# Side-chain swaps in a minibinder against PncC

Target, nicotinamide-nucleotide amidohydrolase PncC: MPEHPLARRVYELFTRRGHTLATAESCTGGLIGHLVTSVPGSSEYYIGGIIAYSNAVKRDVLGVPEELLRAVGAVSPECAEAMARGVRALLKTDYAVATTGIAGPGGGTPTKPVGLVYIACAGPEGTVVEEHRFRGDRWENIAQAAEAALHLLLRVAGE

Starting binder: DNIRPLTEEEVREVLRKKYRLYGEPPIKYEDIKSAAMVEIDGKKYVRLTLKSGTVYLWEEEYI

Predicted complex (target, then binder):
């Protein structure tokens, strides 16, 4: 698999600045970590990631509060924020990105439709959470979410 | 990036539209420190800076 252009840009930024990165992925299934590691030398800055596909992993590994999951669900800006902050604290990195959402084709509700994805980036100056509604099929939504996470990371860390 | 601050009336309307299908909205006006409309890569977002310091970016087209 050829390296992804956004992952190359992340590599250059992070190695130039000496910063570290962690990932917490739900709906993207590990794709962000895969894209990041497709660039040779990524181990210099990429510490690792958690594929938090179940609420149990979000809660028990990433420290997402049980009450948060009950009140607003896993597909929420609050959960994305908690996942990003949780993996950043767990792996002790400068930055972290997290994704949680509904890639489809099923799983949507009236308040949370298919294609809804929250993407968070936690860093030293705080956390940014983006809401996206992707309009592709399952794979396209997963791919777009992973790319959006890398774009968000570049905006937050590249300032 | 174009940034246009939102008025209180605009913020309350955004929250009302966003959460129209919720019984209890998860974010209230009182949680918000500031709000603006921003454009990033040709897409418009409502940017909410919460009193907690967290920044939310909600795609306007979806609201």
């Amino acid at each position: 698999m050829p390296e992804h252009p956004l992952a190359r840009r992340v590599y250059e930024l992070f190695t130039r600045r000496g910063h570290t990165l962690a990932t917490a992925e739900s709906c993207t299934g590990g794709l962000i970590g895969h894209l990041v590691t497709s660039v040779p030398g990524s181990s210099e800055y990429y510490i690792g990631g958690i594929i938090a596909y179940s609420n149990a992993v979000k809660r028990d590994v990433l420290g997402v509060p049980e009450e948060l999951l009950r009140a607003v669900g896993a597909v929420s800006p609050e959960c994305a924020e908690a996942m990003a902050r949780g993996v950043r604290a767990l792996l002790k990195t400068d930055y972290a990105v997290a994704t949680t959402g509904i890639a489809g084709p099923g799983g949507g509700t009236p308040t949370k439709p298919v294609g809804l994805v929250y993407i968070a980036c936690a860093g030293p100056e705080g956390t940014v959470v983006e809401e996206h509604r992707f309009r592709g099929d399952r794979w396209e939504n997963i791919a777009q979410a992973a790319e959006a996470a890398l774009h968000l990371l570049l905006r937050v860390a590249g300032e | 990036d174009n940034i246009r601050p939102l008025t209180e009336e605009e913020v309350r309307e955004v929250l009302r539209k966003k959460y129209r299908l919720y019984g209890e909205p998860p974010i209230k006006y009182e949680d918000i420190k500031s709000a603006a409309m921003v454009e990033i890569d040709g897409k418009k977002y409502v940017r909410l800076t919460l009193k907690s310091g967290t920044v939310y970016l909600w795609e306007e087209e979806y609201i």

The site centres on a target strand, Thr127 to Arg133, flanked by helices and a loop. The binder's fourth strand pairs with it through backbone hydrogen bonds from Val55 and Leu57. Below, residues numbered above 63 are the target's and the rest are the binder's.

Structures and outcomes are all computed, not measured, with each effect drawn from comparing predicted interfaces. Every mutant is made from, and judged against, the incumbent, the best design so far.

## p.Lys18Phe + p.Pro26His

What follows from changing a helix lysine and a loop proline?

Result: The mutant is a poorer predicted binder and cannot be placed reliably. Phenylalanine cannot reproduce Lys18's salt bridge to target Glu131, which may matter more than losing Pro26's light contact with Val72 and Glu78.

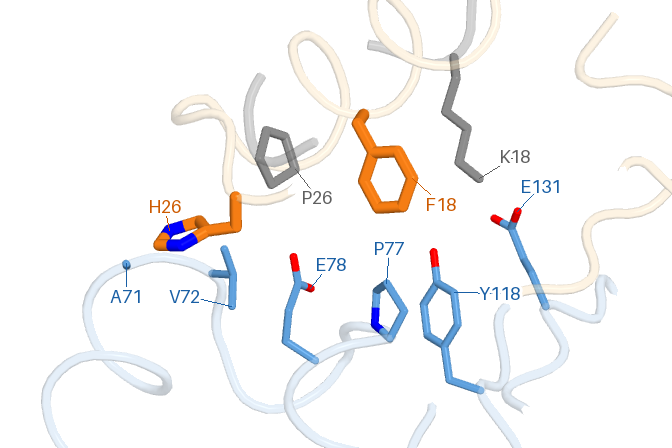
p.Lys18Phe + p.Pro26His near target Val72, Glu78 and Glu131, with old side chains gray, new ones orange and target residues blue. The close-ups each come from a single predicted structure, whose polar contacts are dashed; the text counts only contacts that most of the models share.

## p.Tyr56Lys + p.Glu61Ser

How do a strand lysine and a loop serine fare?

Result: They make a far poorer predicted binder, with no dependable placement. Tyr56 lay against nonpolar Pro77 and Val129, and Glu61 formed a salt bridge with Arg135. Either loss could contribute.

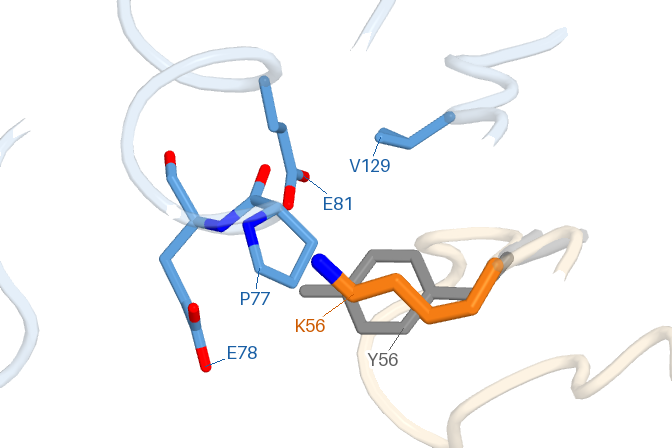
p.Tyr56Lys, overlaid on the earlier pose, beside target Pro77 and Val129.

## p.Tyr56Lys + p.Tyr62Glu

What if that lysine accompanies a glutamate at 62?

Result: This too is a far poorer predicted binder with an uncertain pose. Charges replace rings that rested on Pro77, Val129 and Arg133. Lys56 is suspect, though never tested alone.

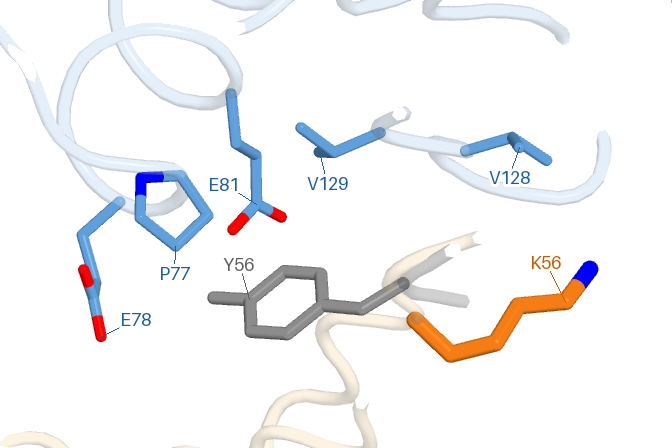
p.Tyr56Lys with target Pro77, Glu81 and Val129.

## p.Val55Ala + p.Tyr56Ile

What happens when two adjacent strand residues shrink?

Result: The pair yields a poorer predicted binder. Ala55 keeps the backbone bonds to Thr127 and Val129 but loses contact with Val128, while Ile56 only grazes Pro77 and Val129. Thinner packing is a plausible cause.

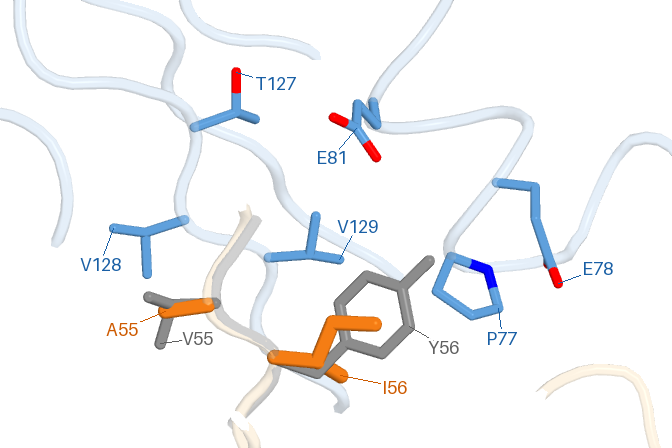
p.Val55Ala + p.Tyr56Ile facing target Pro77, Val128 and Val129.

## p.Leu21Gln + p.Tyr56Asn

How do two amide side chains compare?

Result: Predicted binding is essentially unchanged. Helix residue 21 keeps Thr111 but loses Pro110, Tyr22 leaves Thr111, and Asn56 merely brushes Pro77 and Val129. Pro26 settles against Glu78, perhaps compensating. A ring at 56 appears dispensable here.

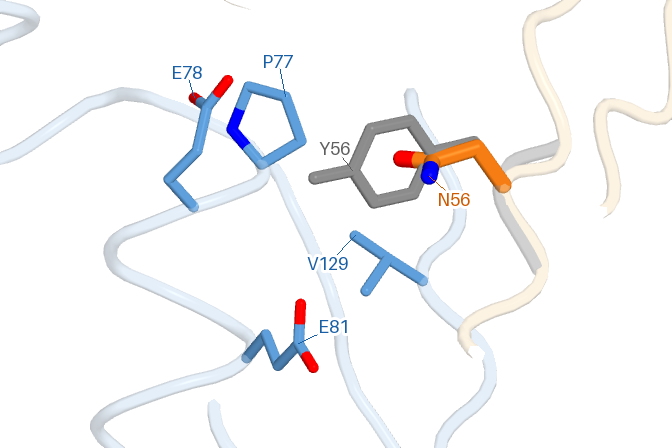
p.Tyr56Asn near target Pro77 and Val129.

## p.Ile27Val + p.Leu57Thr

What do shorter side chains at 27 and 57 do?

Result: A far poorer predicted binder emerges, without a trustworthy pose. Loop residue Ile27 only skimmed Glu78, whereas Leu57 lay across Val128 and Glu130, so the small, polar threonine is the likelier cause.

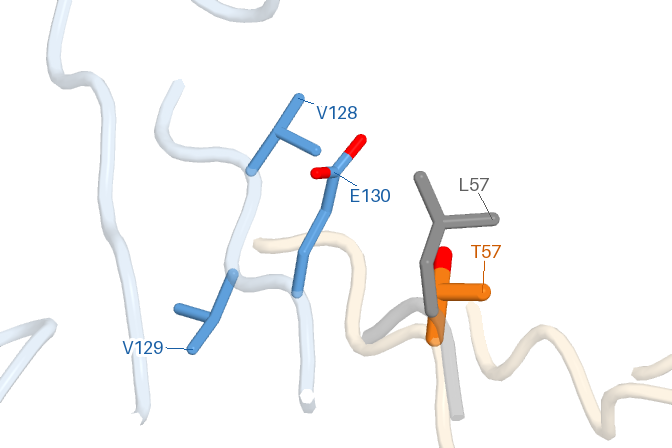
p.Leu57Thr opposite target Val128, Val129 and Glu130.

## p.Ile40Val + p.Trp58Asn

What comes of trimming residues on two binder strands?

Result: The mutant is a far poorer predicted binder, its position unresolved. Ile40 leaned on Arg155 and Trp58 on Glu131. Smaller replacements may cover less of those long side chains.

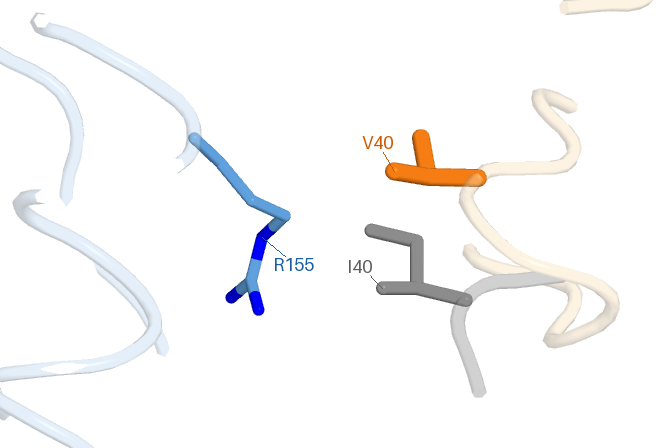
p.Ile40Val beside target Arg155.

## p.Leu50Tyr + p.Leu57Lys

How do a ring at 50 and a charge at 57 behave?

Result: Together they give a far poorer predicted binder with no reliable pose. Lysine may suit Val128 badly despite nearby Glu130. Leu50, on the third strand, had no lasting target contact, but its swap could disturb the fold.

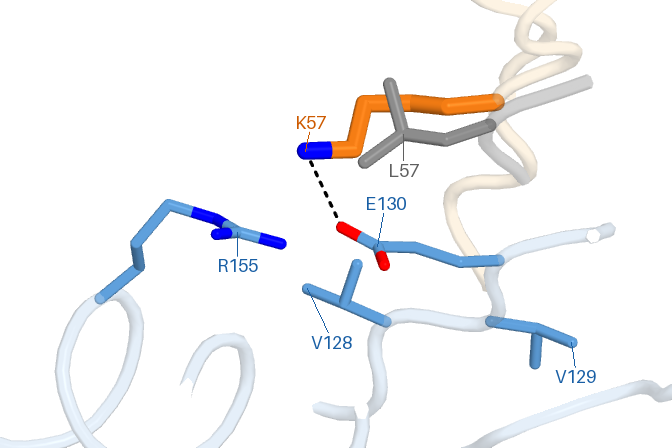
p.Leu57Lys with target Val128, Glu130 and Arg155.

## p.Tyr22Glu + p.Trp58Lys

What if two aromatic residues become charged?

Result: This is a far poorer predicted binder, and its placement is uncertain. The rings that met Thr111 and Glu131 are both gone, so their roles cannot be separated.

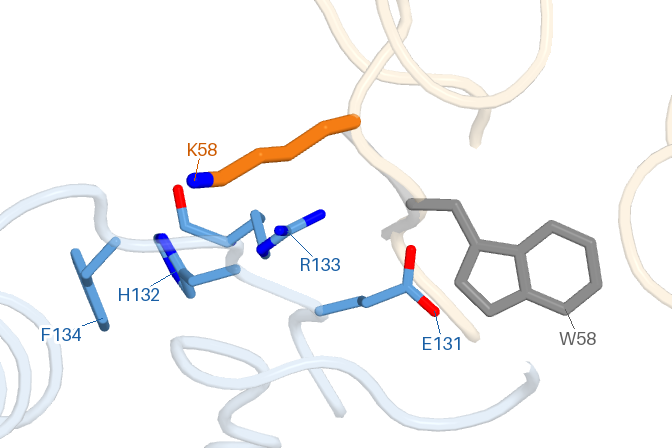
p.Trp58Lys, overlaid on the earlier pose, near target Glu131 and Arg133.

## p.Tyr22Arg + p.Glu59Pro

What do a helix arginine and a strand proline bring?

Result: The mutant is a far better predicted binder and becomes the incumbent, carrying both swaps forward. Arg22 gives up Thr111 and finds no stable partner. Pro59 rests on Glu131, which Glu59 only grazed, and Trp58 loses that contact. Tyr62 leaves Arg133 and hydrogen-bonds to Glu131. Removing an acid near Glu131 may ease repulsion, but neither swap is isolated.

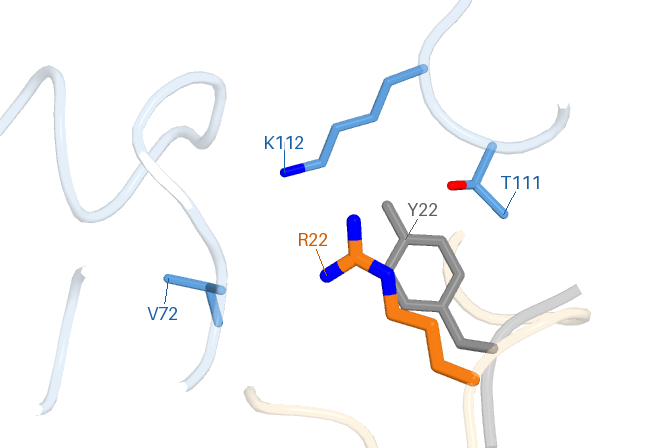
p.Tyr22Arg near target Val72, Thr111 and Lys112.

## p.Leu21Val + p.Leu57Val

What happens when two leucines become valines?

Result: They produce a far poorer predicted binder, which sits differently on the target. Val21 loses Thr111, and Val57 loses both packing and backbone bonds. The Ile40–Arg155 contact and Tyr62–Glu131 hydrogen bond also go. Valine may be too short to anchor the strand.

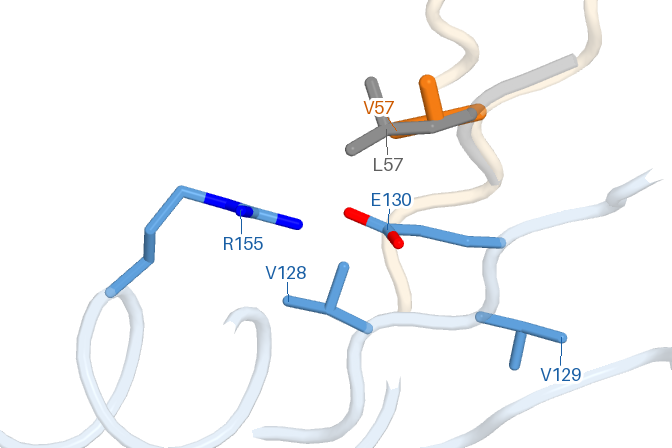
p.Leu57Val with target Val128, Val129 and Glu130.

## p.Leu21Tyr + p.Pro59Arg

How do larger residues at 21 and 59 fare?

Result: The outcome is a far poorer predicted binder. Tyr21 still meets Thr111, and Arg59 trades packing against Glu131 for a backbone hydrogen bond. Tyr62 loses Glu131, which may outweigh the new Tyr19–Glu78, Arg22–Val72 and Tyr56–Glu81 contacts.

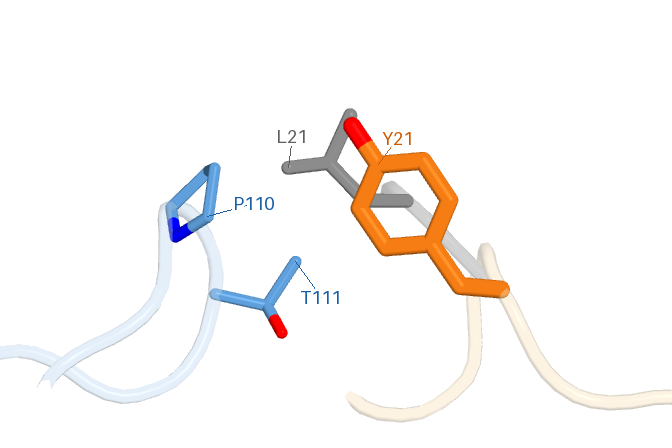
p.Leu21Tyr beside target Pro110 and Thr111.

## p.Arg22Asn + p.Tyr56Met

What do asparagine at 22 and methionine at 56 change?

Result: They make a far poorer predicted binder. Local contacts look similar: residue 22 stays free and Met56 still covers Pro77 and Val129. The cost may lie elsewhere, as Lys18 loses a hydrogen bond to Tyr118, Leu57 leaves Val128, and Tyr62 trades its Glu131 bond for contact with Arg133.

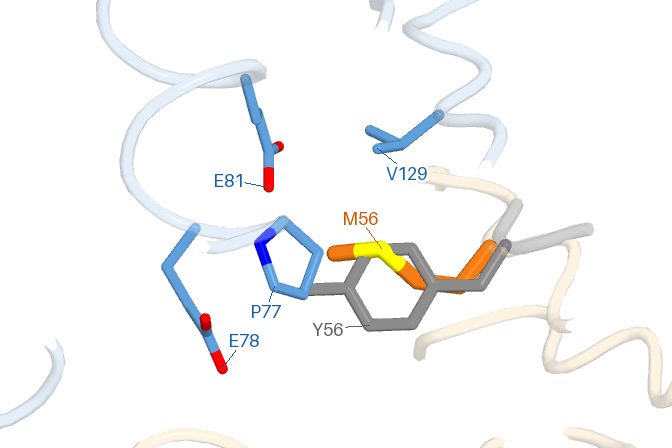
p.Tyr56Met facing target Pro77 and Val129.

## p.Arg22Asp + p.Val55Leu

What follows from an acid at 22 and a longer residue at 55?

Result: This mutant is a far poorer predicted binder, which the contacts do not explain. Leu55 retains the backbone bonds and Val128 packing, and Asp22, like Arg22, has no regular partner.

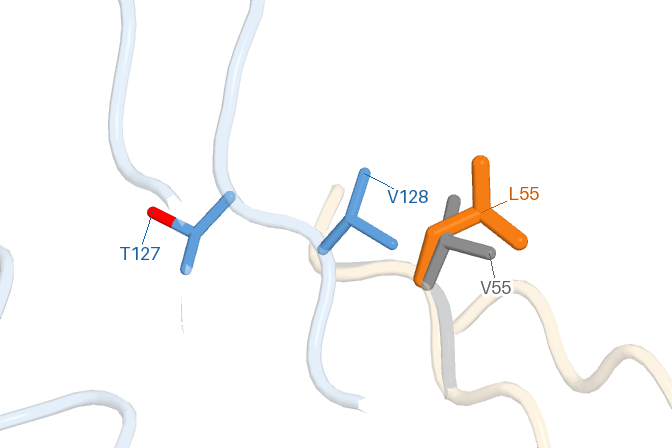
p.Val55Leu with target Thr127 and Val128.

## p.Leu21Val + p.Leu57Phe

What if valine at 21 accompanies a ring at 57?

Result: A far poorer predicted binder results, although both residues keep their contacts. Tyr56 gains a hydrogen bond to Glu81 and Tyr62 reaches Arg133 and Arg135, but Lys18–Tyr118, Ile40–Arg155 and Val55–Val128 are lost. The bulkier ring may displace its neighbours.

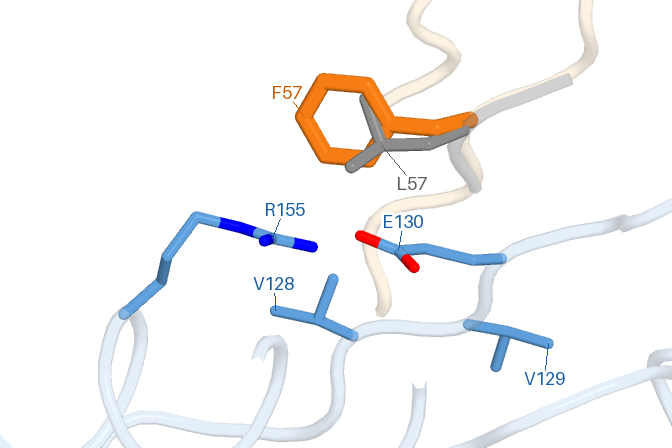
p.Leu57Phe near target Val128, Glu130 and Arg155.

## p.Glu24Ile + p.Pro25Phe

How do two hydrophobic swaps in a binder loop behave?

Result: The mutant is a better predicted binder and, with both swaps, the new incumbent. Neither old residue held the target. Now Ile24 brushes Ala71 and Val72, and Phe25 lies against Pro77. Arg22 settles onto Pro113 and Leu116, though near the like-charged Arg133. Added nonpolar contact plausibly explains the gain.

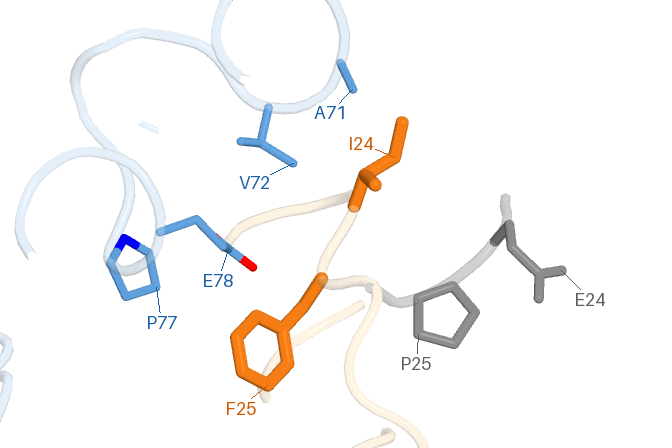
p.Glu24Ile + p.Pro25Phe by target Ala71, Val72 and Pro77, with the old binder overlaid on the new pose.

## p.Arg22Glu + p.Ile40Leu

What does reversing the charge at 22 do alongside leucine at 40?

Result: The mutant is a far poorer predicted binder. Leu40 preserves the Arg155 contact, but Glu22 only grazes Lys112, giving up arginine's contacts with Pro113 and Leu116 and its salt bridge to Glu131. That points to position 22, without isolating it.

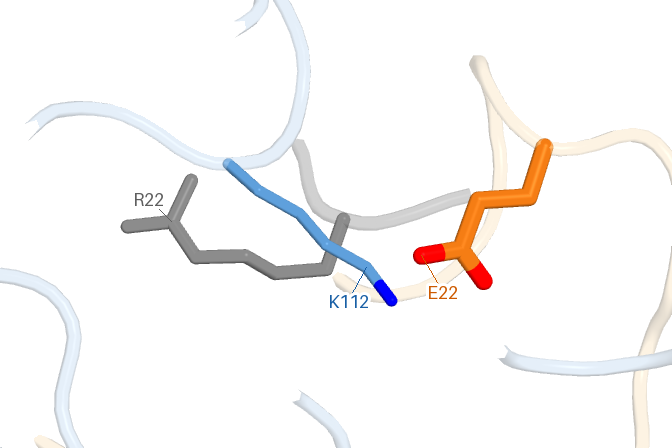
p.Arg22Glu near target Lys112, with the old binder overlaid on the new pose.

## The overall best design

The incumbent carries p.Tyr22Arg + p.Glu24Ile + p.Pro25Phe + p.Glu59Pro. It is a far better predicted binder than the start, with a confidently modelled interface.

Final binder: DNIRPLTEEEVREVLRKKYRLRGIFPIKYEDIKSAAMVEIDGKKYVRLTLKSGTVYLWPEEYI

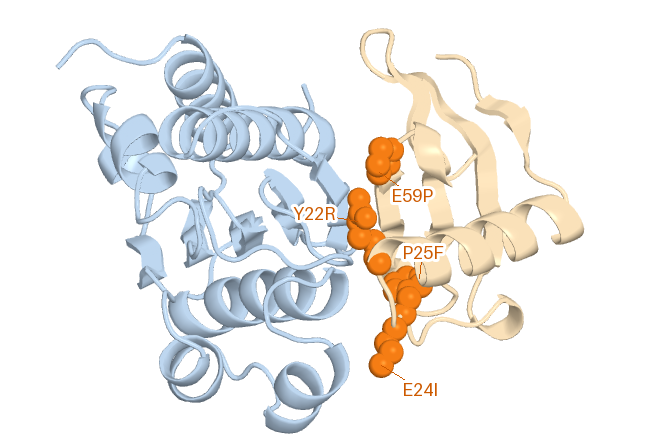
The final complex, with the target pale blue, the binder pale orange and the changed side chains as orange spheres.

## What does this target want from a binder?

The predictions favor a binder strand paired with target Thr127, Val129 and Glu131, with Val55 and Leu57 covering Val128. Thr54 hydrogen-bonds to Glu81, and Ile40 rests on Arg155. Position 56 lies over Pro77 and Val129, where tyrosine serves and asparagine was tolerated in one pairing.

Around target Glu131, they favor positive partners at 18 and 22, proline at 59 and a hydrogen-bonding tyrosine at 62. Hydrophobic loop residues at 24 to 26 suit the patch around Val72 and Pro77.

They disfavor acids at 22, lysine at 56, small or charged residues at 58, and replacing Leu57, whether with something shorter, bulkier or charged. Because every swap came in a pair, these preferences remain inferences.